# Antibody variants against the RNase III domain of Ribonuclease 3

The target was the RNase III domain of Ribonuclease 3 from Nitrosomonas europaea.

Target sequence: YAVFLQKLGYTFKQPDLLREALTHRSLGFPNNERFEFLGDSVLNCAVSTLLFKRFPSLPEGDLTRLRANFVNQQALHRLASALGIGELILLGEGERKSGGHHRPSILANAVEAIIGAIYLESG

Starting antibody Fv, numbered sequentially along each chain: VH: QVQLVQSGAEVKKPGASVKVSCKASGYDFIYDYMNWVRQAPGQGLEWMGEIFPEKGDAYYDEKFQGRVTMTRDTSISTAYMELSRLRSDDTAVYYCAREEDGDDGGMDYWGQGTTVTVSS VL: DIQMTQSPSFLSASVGDRVTITCRASQSIRSYLAWYQQKPEKAPKRLIYKASNLDSGVPSRFSGSGSGTEFTLTISSLQPEDFATYYCQQDSKRPKTFGQGTKLEIK

Modelled complex:
Amino acid sequence: YAVFLQKLGYTFKQPDLLREALTHRSLGFPNNERFEFLGDSVLNCAVSTLLFKRFPSLPEGDLTRLRANFVNQQALHRLASALGIGELILLGEGERKSGGHHRPSILANAVEAIIGAIYLESG
Amino acid sequence: QVQLVQSGAEVKKPGASVKVSCKASGYDFIYDYMNWVRQAPGQGLEWMGEIFPEKGDAYYDEKFQGRVTMTRDTSISTAYMELSRLRSDDTAVYYCAREEDGDDGGMDYWGQGTTVTVSS
Amino acid sequence: DIQMTQSPSFLSASVGDRVTITCRASQSIRSYLAWYQQKPEKAPKRLIYKASNLDSGVPSRFSGSGSGTEFTLTISSLQPEDFATYYCQQDSKRPKTFGQGTKLEIK
């Protein structure tokens, strides 16, 4: 936990938000699906803002294509791996046995869910 | 144009093993699930298990645990299902079927099926 | 394991009829349900994913609804090519389980 929080650069006031963001649906409810929904929107907005400012001469179509490269499943999976999320993800026993702790979709969704949880706490 | 092309029909004796191949094309093979489903004559569909080709993680239905092995060769985009200690009630059509990772929508593309007949 | 029960097991109908097939799960699967069509000697084909989403290339006369434990597949105006066996399948928990099937035949 401590190493992960240091890499993330954000300290949760409500640790339960982080735990819920790390809880896969295979453990039932509550889980991170609603946090993922919110986090997807927040992530796209944040990346769009950065690209808009960084590349003022790029047309919208190029900005959209470039954004997709930063927020796609493969990109988020690489980020999740760098943050060690696979060691922290909470999975049902069957899902863990199937290799869920290194499944690209599960790890990518957890990244979005963590972003959603941060947004809920800090705005 | 996702395609799954399976190996040909097999006739086996009880106690033998069978290995069915499923060659995938038209998508990124290593990042989607490959499911195996069988159907005995006149019966419904029975899920056997799945493999995620990236790291080869497999999960089997308890009914087949100890008899089934699911593998893949990522260099040729091919999944394999091996069933050992065959019995006459293993006579079925065996299908491979793709499932997109993260979609949770079930199996969107199916192979043509491989008939395995187990008889003495 | 989550058991999936379809009703009816057998259905006889005429071209142009509205047909409804029901699928019940032994516990909540939220919306993680797919519907498949299988014609004799053919592999199954997915029609509906996540309970209500129509797969690409599937005619709009097919629709799905439901959540939790109760789900329906509806064909609004039956066509000759729709006579087949239909299966529901839950994708909520492993093992992924199918209903027993509903055979739809020409009256």

All structures and binding effects described here were predicted by a model, and none should be taken as an experimental result.

## The contacts at target Pro104 and Glu95

The first variant was H:Y31L, in CDR-H1 (H: and L: mark the antibody's heavy and light chains, and target residues have no prefix). H:Tyr31 rested against Pro104. With leucine there, computed binding went down sharply, and the starting sequence remained the working design. The model could no longer place the antibody reliably, so there were no new contacts to inspect. Aromatic rings stack well on proline, and leucine may have fitted that spot poorly.

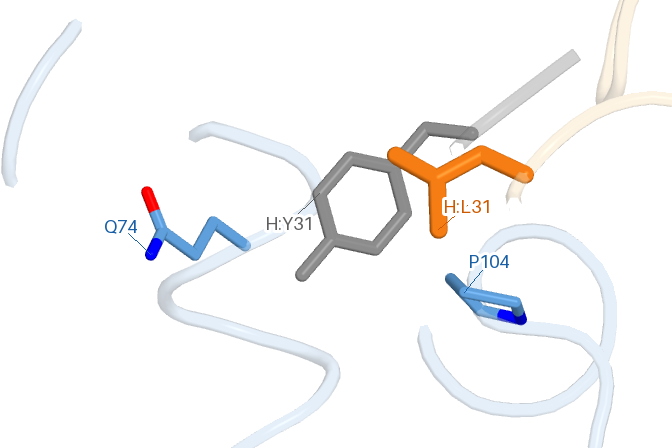
H:Y31L beside target Gln74 and Pro104, with the old side chain in gray, the new one in orange and the target residues in blue. Here and below, any dashes link polar atoms that lie close in one sampled model; the text goes by what most predictions agree on, which may be fewer bonds.

L:R94S replaced a CDR-L3 arginine that formed a salt bridge with Glu95 and lay against Ser98. Computed binding went down a long way here too, and the mutation was dropped. No dependable bound structure emerged. Serine has neither the charge nor the reach of arginine, and this variant alone could not tell which loss mattered.

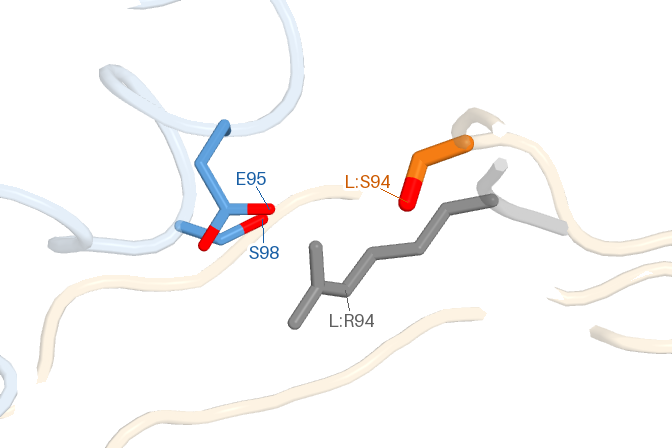
L:R94S with target Glu95 and Ser98.

The next variant combined H:G102D/H:M107F/L:R94K. In CDR-H3, H:Gly102 hydrogen bonded to Ser105 through its backbone, while H:Met107 had no persistent contact with the target. L:Arg94 engaged Glu95 and Ser98 as before. Computed binding stayed about level, and none of the three was kept.

L:Lys94 preserved the salt bridge and hydrogen bonded to Ser98, H:Asp102 only grazed Arg103 and Ser105, and H:Phe107 found no steady partner. Elsewhere, H:Tyr31 reached His77, H:Tyr33 traded its hydrogen bond to Arg103 for bonds to Glu95 and the Ser98 backbone, and H:Phe52 came off Arg103 and Pro104. Lysine looked like a reasonable stand-in for arginine, although gains and losses among the mutations could have cancelled.

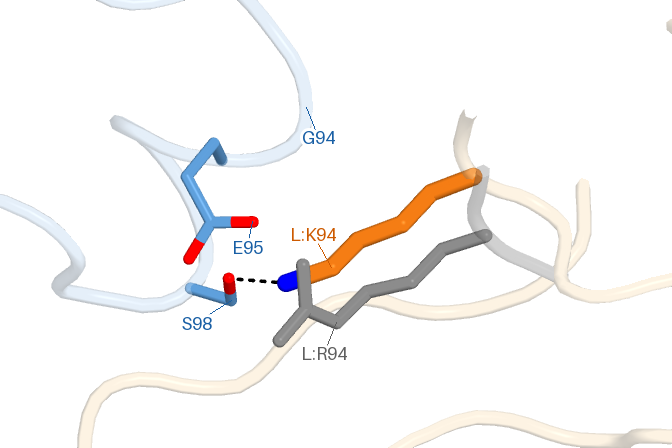
L:R94K with target Gly94, Glu95 and Ser98.

## The heavy chain at the target's His102 and Arg103 loop

H:Y33L/H:E54Y/L:S92Q altered three CDRs at once. H:Tyr33 packed against Arg103 and hydrogen bonded to it, H:Glu54 only skimmed His77, His102 and Pro104, and the backbone of L:Ser92 hydrogen bonded to Arg25. Computed binding went up, and this variant became the working design.

H:Leu33 still leaned on Arg103, without the hydrogen bond, and H:Tyr54 settled against His102. L:Gln92 made little contact with Arg25. Around them, H:Tyr31 gained His77, H:Glu50 hydrogen bonded to Ser98, and H:Phe52 exchanged Pro104 for Gly99. H:Asp57 lost its hydrogen bond to His102 and its salt bridge with Arg103. Swapping a loosely engaged glutamate for a ring that could lie on a histidine was a plausible source of the gain, but no mutation was tested alone, so the credit belonged to the set.

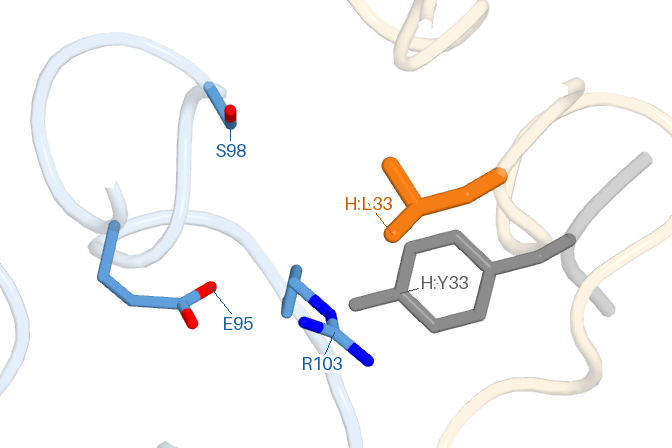
H:Y33L with target Glu95, Ser98 and Arg103.

H:F52Y added a hydroxyl to the CDR-H2 ring that sat against Gly99, His102 and Arg103. There was no clear change in computed binding, so phenylalanine stayed. The tyrosine held all three contacts and added a hydrogen bond to the His102 backbone, while L:Arg30 lost its salt bridge with Glu33. The ring probably did most of the work, since a new hydrogen bond often only repays the cost of displacing water.

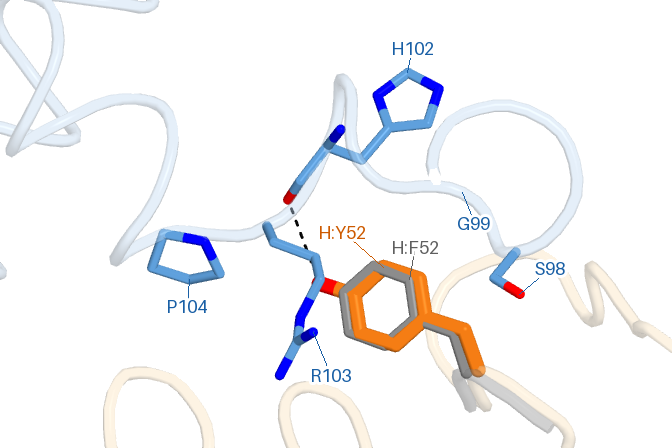
H:F52Y with target Gly99, His102, Arg103 and their neighbors.

H:F52D put a short acid in place of the same ring on Gly99, His102 and Arg103. This sent computed binding far down, and the variant was discarded. The model gave no trustworthy pose. Taken with the tyrosine result, this suggested that the loop needed a broad packing surface, which a carboxylate could not supply even with Arg103 nearby.

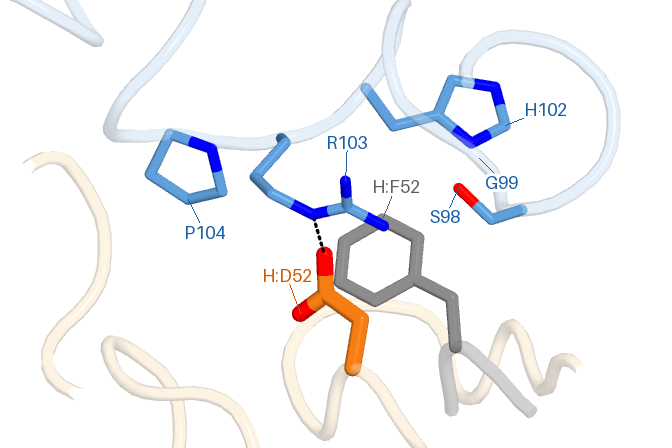
H:F52D with target Gly99, His102, Arg103 and their neighbors.

## The light chain near target Arg25

In CDR-L1, L:R30S removed an arginine that formed a salt bridge with Glu33 but also sat close to the positive Arg25. Computed binding went up, and the serine joined the working design. L:Ser30 had no lasting contact of its own, but L:Gln92 gained a hydrogen bond to Arg25. The likely explanation was that repulsion between the two arginines had cost more than the salt bridge returned. An exposed ion pair is often worth little, so its charged neighbors deserve a look.

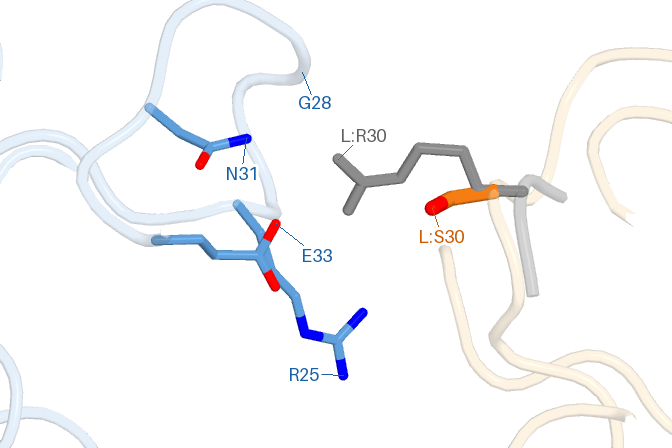
L:R30S with target Arg25, Gly28, Asn31 and Glu33.

L:Q92Y followed, at a glutamine that now hydrogen bonded to Arg25, including its backbone. Computed binding held roughly steady, and glutamine was retained. L:Tyr92 bonded to Arg25 through its own backbone, L:Tyr32 gained a hydrogen bond to that arginine, and H:Asp104 paired with Arg103. A backbone bond needs no particular side chain, which may explain the tolerance.

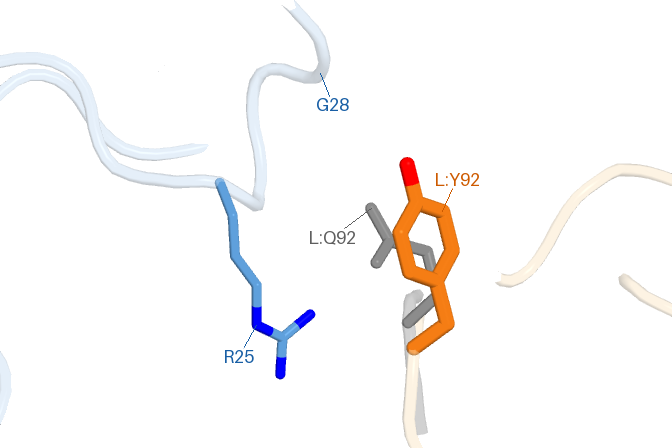
L:Q92Y with target Arg25 and Gly28.

## The heavy chain around target Pro104 and Ser105

H:G102Q gave a side chain to the glycine whose backbone hydrogen bonded to Ser105. It left computed binding essentially unchanged and was not carried forward. H:Gln102 bonded to Gln73 instead, and the backbone of H:Asp101 took over the bond to Ser105. L:Tyr32 gained contact with Glu33, while H:Asp103 came near the similarly charged Glu36. The loop seemed to have exchanged contacts with no net benefit.

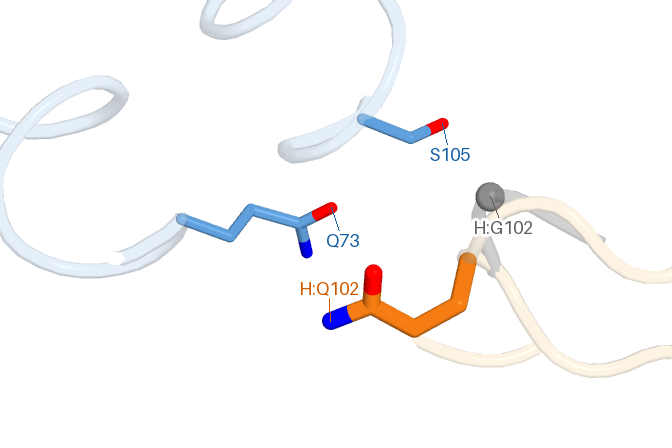
H:G102Q with target Gln73 and Ser105.

H:G102H placed a ring at that same glycine next to Ser105. Again computed binding hardly moved, and glycine stayed. The histidine only brushed Gln73 and Ser105. H:Asp101 once more supplied the backbone bond, H:Asp104 formed a salt bridge with Arg103, and L:Tyr32 hydrogen bonded to Arg25. The position apparently had room for bulk but little use for it.

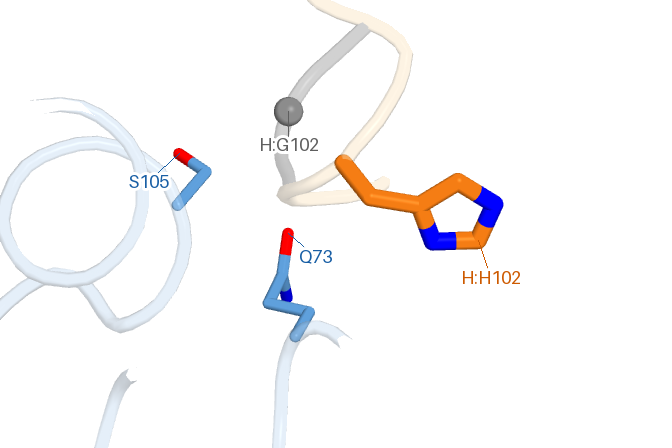
H:G102H with target Gln73 and Ser105.

H:Y31V returned to the CDR-H1 tyrosine, which by now touched both His77 and Pro104. Computed binding came out about the same, and the working design kept tyrosine. Valine maintained the contact with Pro104 alone, so an aromatic ring was not essential in this background. The contacts did not explain why leucine had fared so much worse. Side chain shape could have mattered, or the mutations adopted since could have made the interface less dependent on this position.

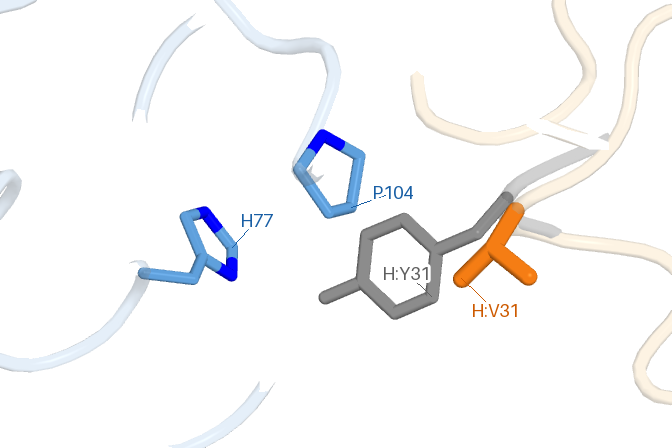
H:Y31V with target His77 and Pro104.

## The target's Gly94 to Ser98 helix and the CDR-H3 loop

H:D57H/H:Y59Q/L:R94K changed three residues facing one helix. H:Asp57 lay against Ser98 and Gly99, and H:Tyr59 against Gly94 and Lys97. L:Arg94 ran along Gly94 and Glu95, with a salt bridge to Glu95, a hydrogen bond to Ser98 and the like charge of Arg103 nearby. Computed binding went down, and the set was rejected.

Locally, little seemed lost. H:His57 and H:Gln59 kept their predecessors' partners, and the glutamine added hydrogen bonds to Ser98 and the Gly94 backbone. L:Lys94 retained the polar interactions but no longer packed against Glu95. Farther off, L:Tyr32 gained contact with Glu33, H:Tyr31 left His77, and L:Gln92 lost a bond to Arg25. Thinner packing on the helix may have outweighed the extra hydrogen bonds, though no single mutation could be blamed.

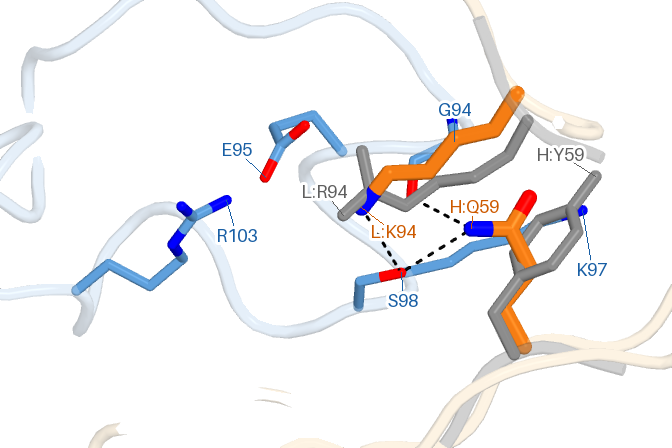
L:R94K and H:Y59Q with target Gly94, Glu95, Lys97, Ser98 and Arg103.

H:G102S introduced a small polar side chain at the glycine that bonded to Ser105. Computed binding went up, and the mutation entered the working design. The serine itself scarcely met Ser105. The new contacts came from its neighbor H:Asp103, which packed against His24, hydrogen bonded to it, and bonded to Arg25 through its own backbone. Serine may have favored a loop shape that presented this aspartate well, in a way that glycine and the larger replacements did not.

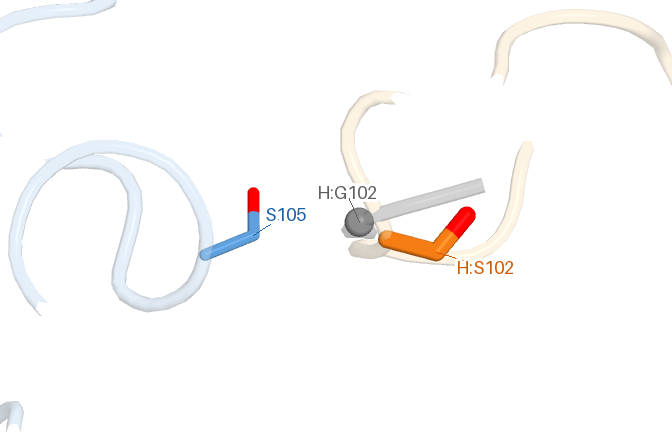
H:G102S with target Ser105.

L:R94M took the charge from the arginine that contacted Gly94, Glu95 and Ser98 and sat near Arg103. Computed binding was little affected, and arginine was kept. Methionine still covered Gly94 and Glu95, without the salt bridge, the hydrogen bond or the repulsion from Arg103. H:Glu50 gained packing on Ser98, H:Asp101 lost it on Pro104, and H:Asp103 was no longer close to Glu95. Set beside the serine result, this suggested that reach mattered more than charge, though the backgrounds differed.

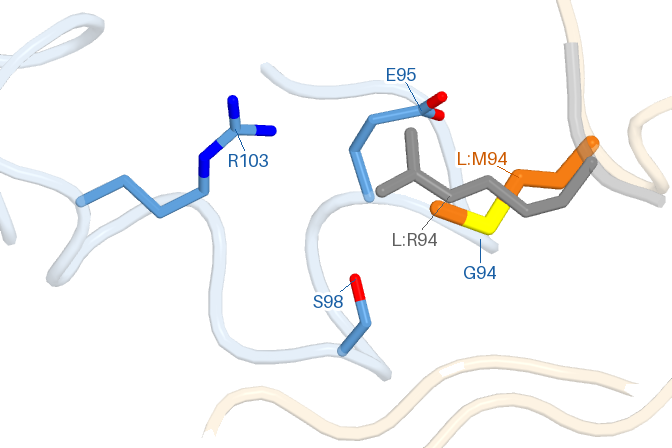
L:R94M with target Gly94, Glu95, Ser98 and Arg103.

## The interface as a whole

The best design carried H:Y33L/H:E54Y/H:G102S/L:R30S/L:S92Q, and its computed binding was far above that of the start.

Final sequence: VH: QVQLVQSGAEVKKPGASVKVSCKASGYDFIYDLMNWVRQAPGQGLEWMGEIFPYKGDAYYDEKFQGRVTMTRDTSISTAYMELSRLRSDDTAVYYCAREEDSDDGGMDYWGQGTTVTVSS VL: DIQMTQSPSFLSASVGDRVTITCRASQSISSYLAWYQQKPEKAPKRLIYKASNLDSGVPSRFSGSGSGTEFTLTISSLQPEDFATYYCQQDQKRPKTFGQGTKLEIK

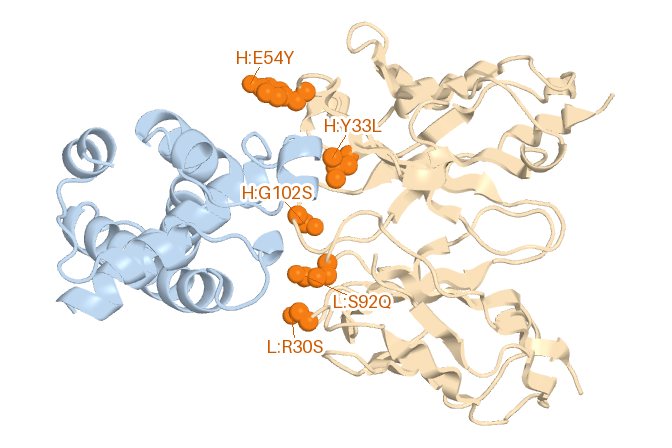
The final complex, with the target in pale blue, the antibody in pale orange and the side chains that differ from the start as orange spheres.

The predictions favored broad packing on the target loop from Gly99 to Arg103, above all an aromatic ring at H:52, with H:Leu33 and H:Tyr54 supported as part of a set. The adjoining helix was best served by a long side chain at L:94, either arginine or methionine, with H:Asp57 and H:Tyr59 alongside. Pro104 accepted tyrosine at H:31, or valine in an improved background. In CDR-H3, the model preferred serine at H:102, between H:Asp101 on Gln73, Arg103 and Ser105 and H:Asp103 on His24 and Arg25. That arginine was also held by L:Tyr32, L:Asp91 and L:Gln92, and a small neutral residue was favored nearby at L:30.

The choices to avoid, by these predictions, were aspartate at H:52, serine at L:94, leucine at H:31, arginine at L:30 and the combined H:D57H/H:Y59Q/L:R94K. Extra hydrogen bonds alone did not reliably raise computed binding, and the target appeared to reward preserved packing and acidic or neutral partners around Arg25.